Nanobody substitutions against an EexN family lipoprotein

Target, an EexN family lipoprotein from Sphingomonadaceae: MRACLPLTAVALALATGACTSEPRGKDHFERHPDELAAVLKACADGTHNVPQECANAADVDILRKARGSLGQ

Starting nanobody (VHH): EVQLVESGGRLVRTGGSLRLSCAASGFTSSTKMVGWFRQAPGKEREVVAAIFTRGGSTWHADFVKGRFTISRDNAKNTVYLQMNSLKPEDTAVYYCAAAVGESYSNGDVIFYWGQGTQVTVSS

In silico complex, binder last:
Amino acid sequence: MRACLPLTAVALALATGACTSEPRGKDHFERHPDELAAVLKACADGTHNVPQECANAADVDILRKARGSLGQ
Amino acid sequence: EVQLVESGGRLVRTGGSLRLSCAASGFTSSTKMVGWFRQAPGKEREVVAAIFTRGGSTWHADFVKGRFTISRDNAKNTVYLQMNSLKPEDTAVYYCAAAVGESYSNGDVIFYWGQGTQVTVSS
């Protein structure tokens, strides 16, 4: 509910991405592990110019490590 | 070193509420996350909610969103988990844990654990 629902933007103008016009959040990176990996690499390389995405991705990366560690 | 002590776990009825506390000490600039985890009998331990020390943002697992809220009182070095609308499925030992590390995506992270506090939700 709190998420901006991309489907409600069926009328293209609200285009799901444009609905936020903000950096991708933690929930987004959790749902899109390929995007998470790409952003983490770009942030590590210094080529990602969206600092908030680097922070969000780093936080999700810690969560993933916690899950992997604990699932054992 | 980081030390964590949980408290507040007890028997409650379905639909009830409970607040867990995690008294913490020994945090440094390398402490990146403090969170609540749980382990039900026969299941793997899973992350419930977390506070990230950079910026103080929070995260909650989907299975508790809208019901549980993590918070922190920096003056008391205490992290809380407010648990509302409890279900029998929430029965578990709840652990407070801190993640300590110096690197970002590729570094090792060390976890420090409390002893756990039992939460039992009766039908």

The site is mostly helical, with a nonpolar patch (target Ile62, Leu63, Ala66 and Leu70) among charged residues (target Lys26, Glu30, Asp59, Asp61, Lys65 and Arg67). The starting nanobody meets it with its CDR loops and part of its framework. Numbering is sequential along each chain, and residues belong to the binder unless marked as the target's. All structures and binding outcomes here are computed, not measured.

1. Ser57 in CDR2 hydrogen-bonds to target Lys26. In CDR3, Tyr104 has no steady contact and Asn106 grazes target Lys65. How does Ser57Val + Tyr104Pro + Asn106Phe fare?

Result: The mutant ranks worse, so the start remains the working design. No reliable pose emerges. Valine cannot keep the side-chain hydrogen bond and proline may distort the loop, but the effects cannot be separated.

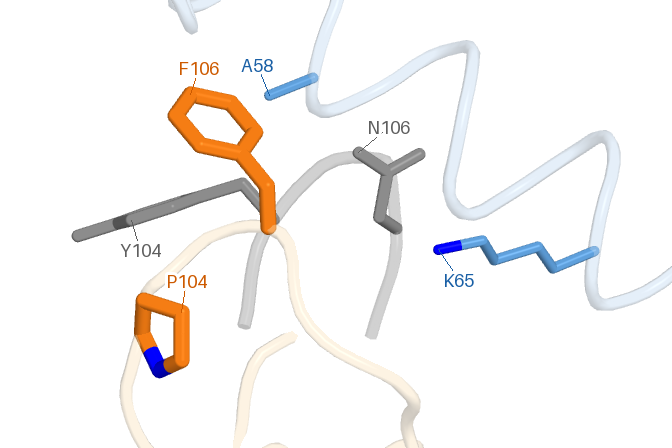
Asn106Phe and Tyr104Pro laid onto the earlier pose, with old side chains gray, new ones orange, and target Ala58 and Lys65 blue. Dashes in these pictures mark polar contacts in a single prediction; the text follows the consensus of the predictions, so the two can differ.

2. Gly101 in CDR3 makes no consistent contact with the target. What does Gly101Arg do?

Result: It is predicted to boost binding and joins the working design. Arg101 forms a salt bridge with target Asp61, which probably outweighs its closeness to the positive target Lys65. The pose shifts: Arg54 gains contact with target Ala55 and nears target Lys26, while Trp59 leaves target Glu30.

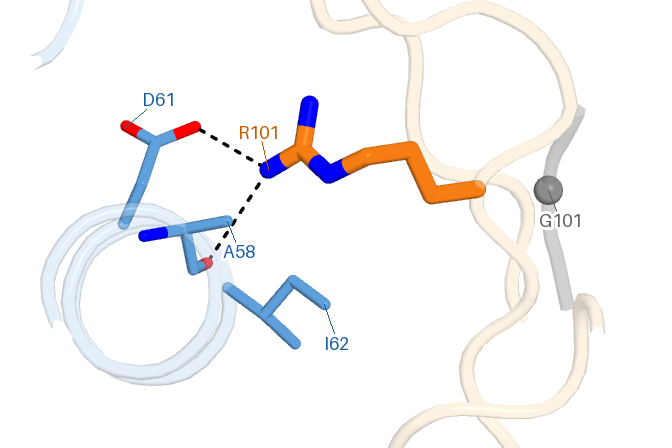
Gly101Arg with target Ala58, Asp61 and Ile62.

3. Val109 in CDR3 rests against target Ile62 and Lys65. What follows from Val109Asp?

Result: The calculation disfavors it, and valine stays. Asp109 only brushes those residues, and in the shifted pose Trp59 loses target Arg67. The position seems to need nonpolar contact more than a charge opposite the lysine.

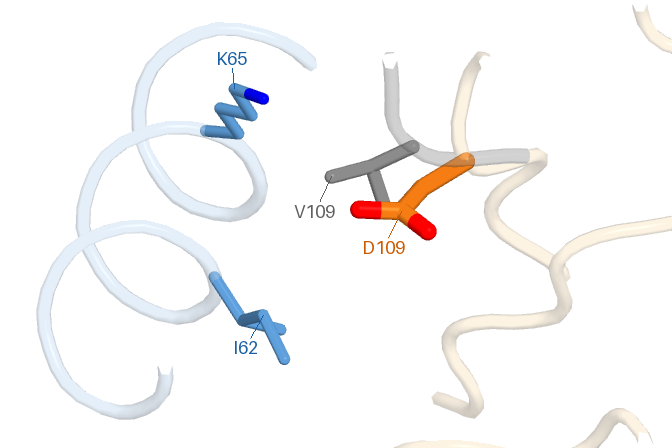
Val109Asp with target Ile62 and Lys65.

4. How does Val109Leu fare in that same spot against target Ile62 and Lys65?

Result: It ranks about the same and is not adopted. Leucine keeps valine's contacts. As the pose shifts, Trp59 regains target Glu30 and Phe52 takes over from Lys32 against target Ile62, so gains and losses may cancel.

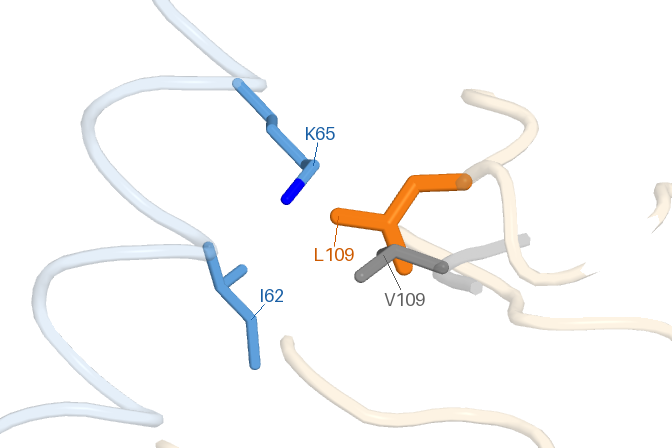
Val109Leu with target Ile62 and Lys65.

5. In CDR2, Phe52 lies against target Asp59 and Leu63, and Trp59 against target Leu63 and Arg67. Arg101 pairs with target Asp61. What is the effect of Phe52Ile + Trp59Glu + Arg101Ser?

Result: The mutant ranks far worse and is dropped. It cannot be placed with confidence. Losing the aromatic rings together with the salt bridge is a plausible cause.

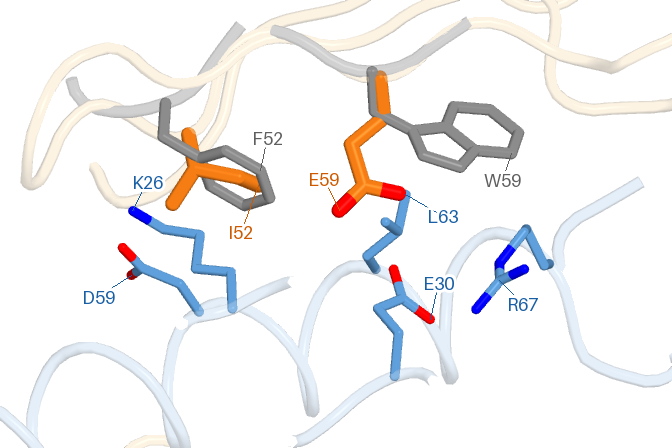
Trp59Glu and Phe52Ile laid onto the earlier pose, with target Asp59, Leu63 and Arg67.

6. Met33 in CDR1 touches target Ile62. What happens with Met33Val?

Result: It is predicted to diminish binding sharply, and methionine stays. No dependable pose is found. Short, branched valine probably cannot fill the space that flexible methionine reaches.

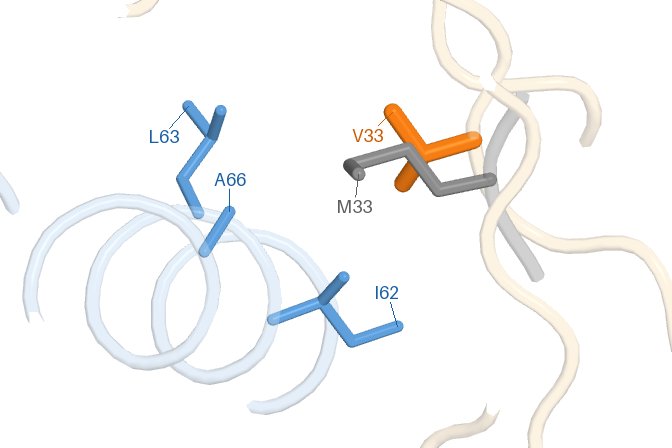
Met33Val with target Ile62, Leu63 and Ala66.

7. Phe52 contacts target Asp59 and Leu63, Ser57 hydrogen-bonds to target Lys26, and Ser105 in CDR3 skims target Ala44. How does Phe52Leu + Ser57Met + Ser105Thr rank?

Result: It ranks far worse and is set aside. Its placement is uncertain. The loss of the ring and the hydroxyl in CDR2 may contribute, though neither is isolated here.

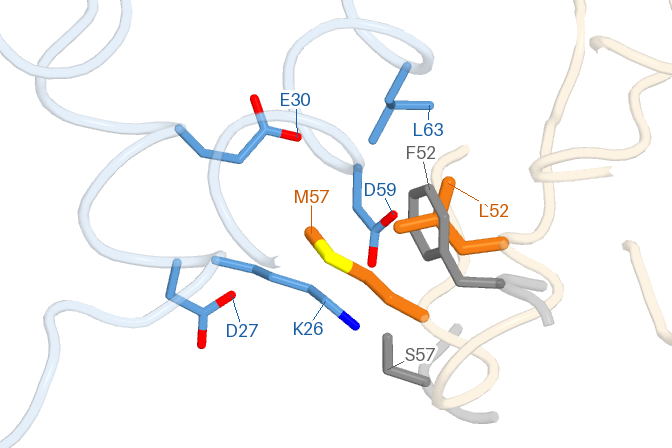
Phe52Leu and Ser57Met with target Lys26, Glu30, Asp59 and Leu63.

8. Arg54 in CDR2 forms a salt bridge with target Asp59 and hydrogen-bonds to target Asn56 and the target Ala55 backbone. Ser57 and Arg101 engage target Lys26 and Asp61, respectively. What does Arg54Asp + Ser57Ile + Arg101Gln do?

Result: The mutant is expected to be a much weaker binder and is not kept. It has no trustworthy pose, perhaps because it gives up the positive charges facing the target's aspartates along with the serine hydroxyl.

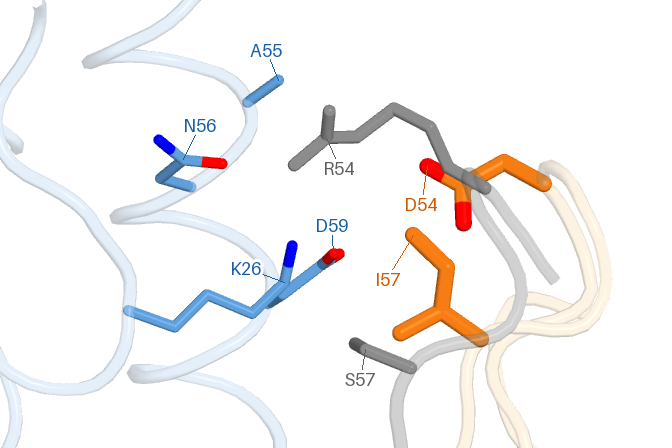
Arg54Asp and Ser57Ile with target Lys26, Ala55, Asn56 and Asp59.

9. Besides engaging target Ala55, Asn56 and Asp59, Arg54 sits near the like charge of target Lys26. How does Arg54Glu fare alone?

Result: It ranks worse, so arginine stays. Glu54 finds no steady partner, and Val109 loses target Ile62. Arginine's salt bridge and hydrogen bonds apparently outweigh any repulsion from the lysine.

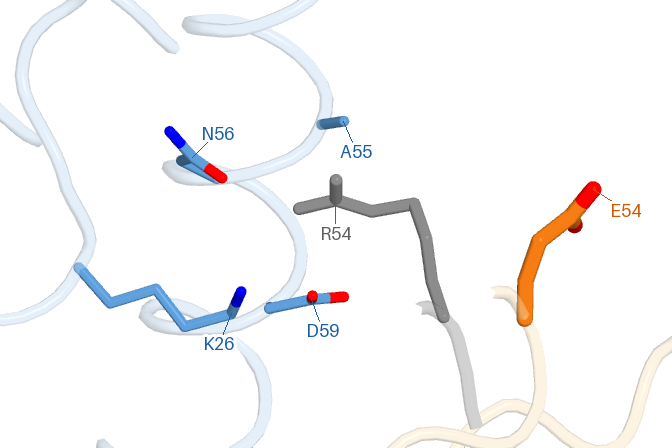
Arg54Glu with target Lys26, Ala55, Asn56 and Asp59.

10. Val109 still contacts target Ile62 and Lys65. What does the extra carbon of Val109Ile do?

Result: It is predicted to diminish binding and is dropped. Isoleucine touches the same residues, so local contacts do not explain the outcome. Arg54 loses its hydrogen bonds to target Ala55 and Asn56, suggesting an indirect effect.

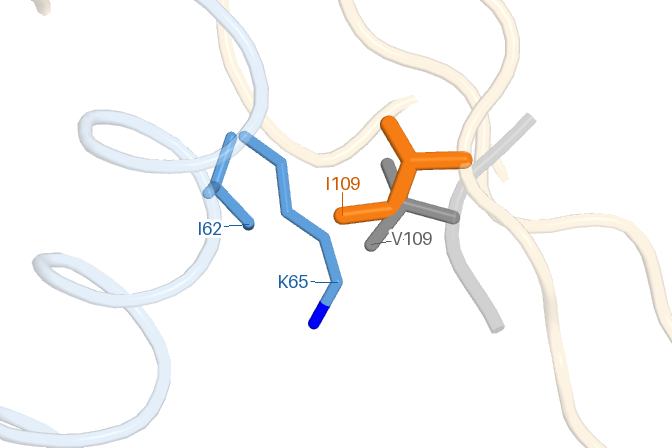
Val109Ile with target Ile62 and Lys65.

11. The Phe52 ring leans on target Asp59 and Leu63. What is the effect of Phe52Ile by itself?

Result: It is disfavored by the calculation, and phenylalanine stays. Ile52 keeps the same neighbours and Met33 gains target Ala66, so the contacts give no clear reason. A flat ring may cover this surface better.

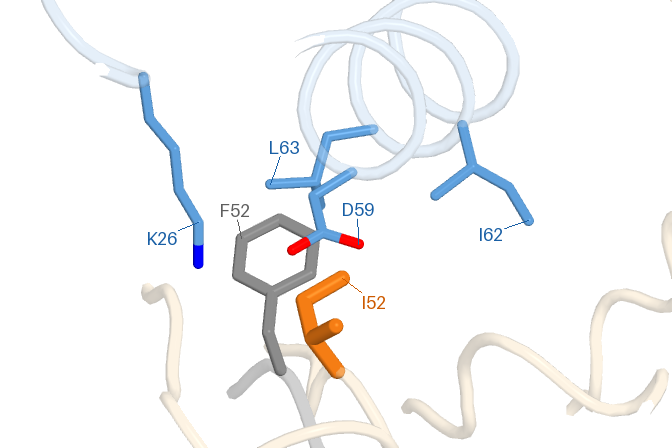
Phe52Ile with target Lys26, Asp59, Ile62 and Leu63.

12. In CDR3, Ser105 lightly touches target Ala44, Gly107 grazes target Asp61 and Lys65, and Ile110 has no steady partner. How does Ser105Arg + Gly107Arg + Ile110Thr fare?

Result: It ranks better, and all three substitutions enter the working design. Arg107 meets target Leu40 and forms a salt bridge with target Asp61, close to target Lys65. Arg105 only skims target Ala44 through Gly46, Thr110 makes no lasting contact, and Tyr104 gains packing against target Ala55. The loop may sit better overall, but no single substitution can be credited.

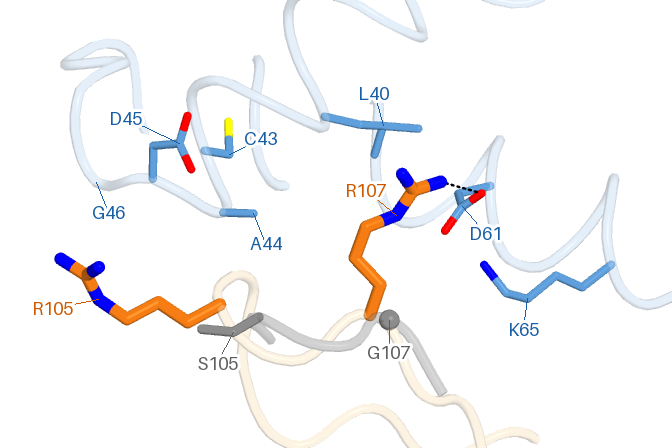
Gly107Arg and Ser105Arg with target Leu40, Ala44, Asp45, Asp61 and Lys65.

13. Tyr104 now lies over target Cys43, Cys54, Ala55 and Ala58 and hydrogen-bonds to the target Ala55 backbone. What follows from Tyr104Asn?

Result: The mutant ranks far worse, and tyrosine stays. Asn104 holds no stable contact, probably being too short and polar for this patch. Arg54 also loses hydrogen bonds, and gains elsewhere, such as Arg45 against target Leu70, do not compensate.

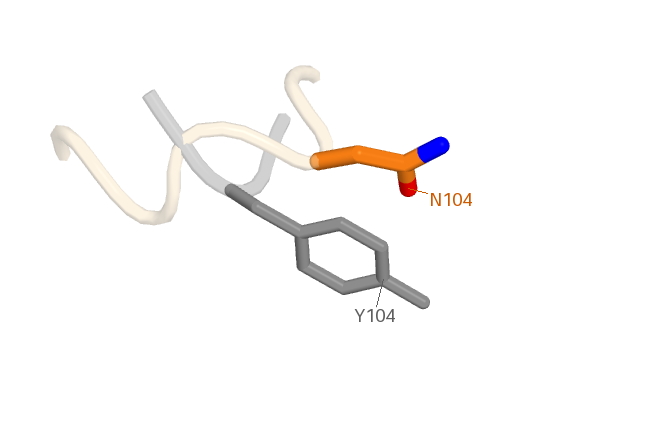
Tyr104Asn with the old binder laid onto the new pose and no target residue near enough to draw.

14. Met33 touches target Ile62, Phe52 meets target Lys26, Asp59 and Leu63, and Tyr104 covers the patch around target Cys54. What does Met33Ser + Phe52Asn + Tyr104Asn do?

Result: It is expected to be a far weaker binder and is dropped. No convincing pose results. Small polar groups likely strip away nonpolar contact, consistent with the single substitutions at these positions.

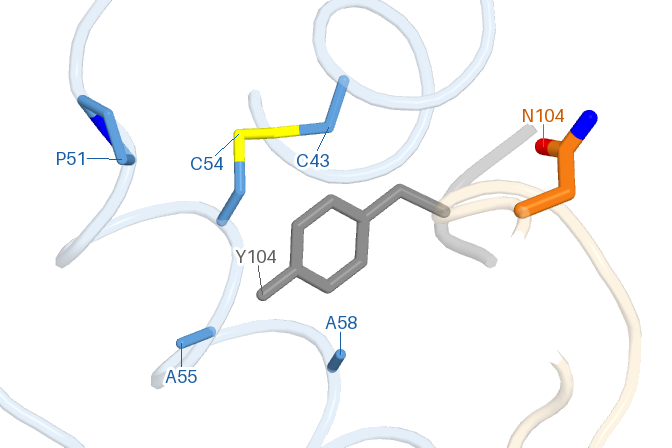
Tyr104Asn laid onto the earlier pose, with target Cys43, Pro51, Cys54, Ala55 and Ala58.

15. Arg107 engages target Leu40 and Asp61, Val109 target Ile62 and Lys65, and Phe111 target Ala66 and Leu70. How does the CDR3 mutant Arg107Tyr + Val109Tyr + Phe111Asp rank?

Result: It ranks far worse and is not kept. The binding geometry is unresolved. Crowding at 109 and a charge facing nonpolar surface at 111 are both possible causes.

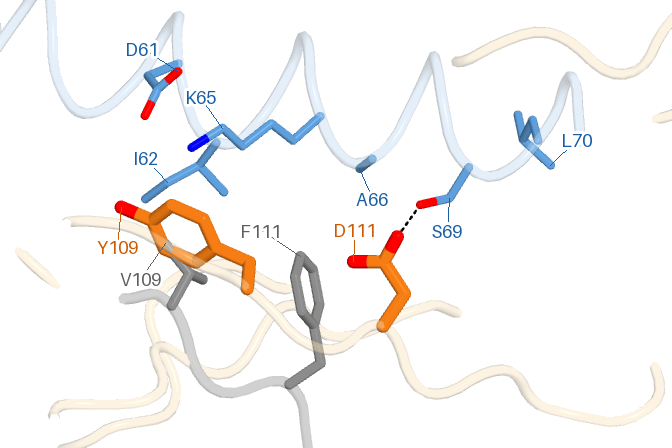
Val109Tyr and Phe111Asp with target Ile62, Lys65, Ala66 and Leu70.

16. Arg107 rests on target Leu40 and pairs with target Asp61. What happens with Arg107Thr?

Result: Predicted binding is essentially unchanged, and arginine stays. Thr107 makes a backbone hydrogen bond to target Lys65. The salt bridge from 107 appears dispensable, perhaps because Arg101 already pairs with that aspartate.

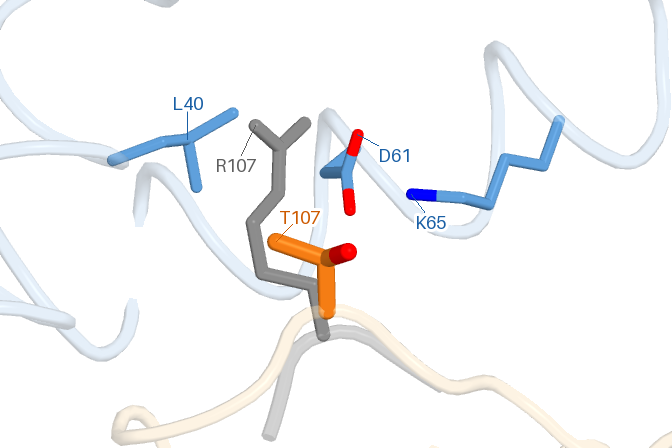
Arg107Thr with target Leu40, Asp61 and Lys65.

17. Gly55 in CDR2 has no regular partner on the target. What is the effect of Gly55Asp?

Result: It is favored by the calculation and joins the working design. Asp55 forms a salt bridge with target Lys26. This seems to outweigh the nearby like charge of target Asp59, the loss of Phe52's contact with that lysine, and lost hydrogen bonds from Arg54 and Arg101 to the target backbone.

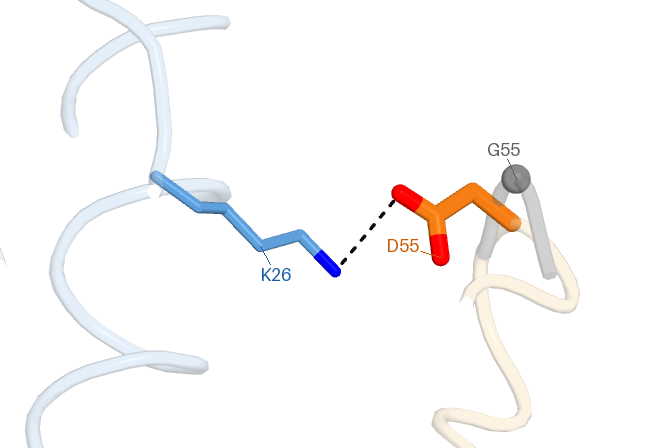
Gly55Asp with target Lys26.

18. In this working design, Arg107 lies against target Ala44. How does Arg107Leu fare?

Result: It ranks about level and is not adopted. Leu107 makes a backbone hydrogen bond to target Lys65, while Tyr104 loses target Cys43. As with threonine, the side chain at 107 seems to matter little.

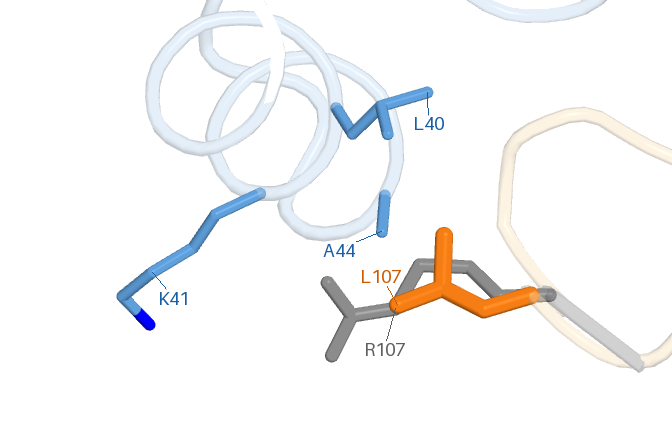
Arg107Leu with target Leu40, Lys41 and Ala44.

19. Val109 remains against target Ile62 and Lys65. What does Val109Trp do?

Result: It is predicted to diminish binding greatly, and valine stays. Trp109 contacts target Ala58 and Ile62 and hydrogen-bonds to target Asp61, but leaves target Lys65. Ala99 and Phe111 gain target Ile62 as Lys32 loses it. These contacts do not explain so large a drop, though the bulky ring may strain the fit.

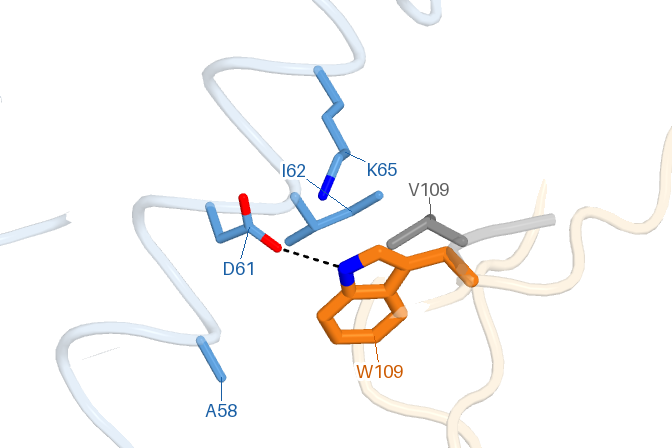
Val109Trp with target Ala58, Asp61, Ile62 and Lys65.

The best design is mutant 17, which carries Gly55Asp + Gly101Arg + Ser105Arg + Gly107Arg + Ile110Thr. It ranks far better than the start, and its interface is predicted with moderate confidence.

Its sequence: EVQLVESGGRLVRTGGSLRLSCAASGFTSSTKMVGWFRQAPGKEREVVAAIFTRDGSTWHADFVKGRFTISRDNAKNTVYLQMNSLKPEDTAVYYCAAAVRESYRNRDVTFYWGQGTQVTVSS

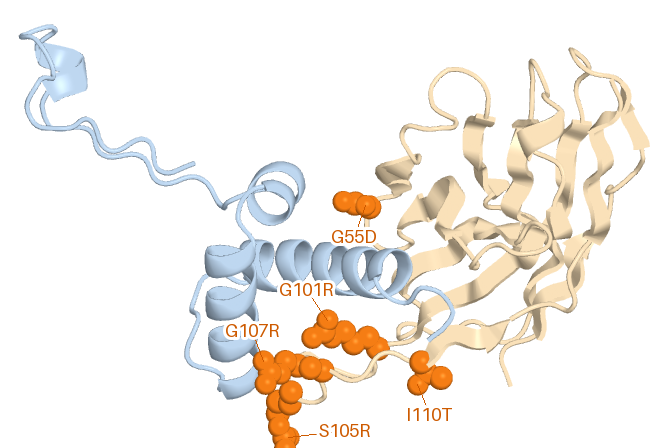
The final complex, with the target pale blue, the binder pale orange and side chains that differ from the start as orange spheres.

Against this target, the predictions favor a closely fitted nonpolar core. It has flexible Met33 on target Ile62, aromatic Phe52 around target Leu63, and Tyr104 over the target's cysteine and alanine patch. Trp59 and Phe111 extend the core, though they are changed only alongside other positions. Position 109 suits valine or leucine, while 107 accepts arginine, threonine or leucine.

Around that core, the predictions favor complementary charges: Arg54 for target Asp59, Arg101 for target Asp61, and Asp55 for target Lys26, which Ser57 also hydrogen-bonds. They disfavor shortening Met33, removing the rings at 52 or 104, reversing the charge at 54, and placing aspartate, tryptophan or even isoleucine at 109.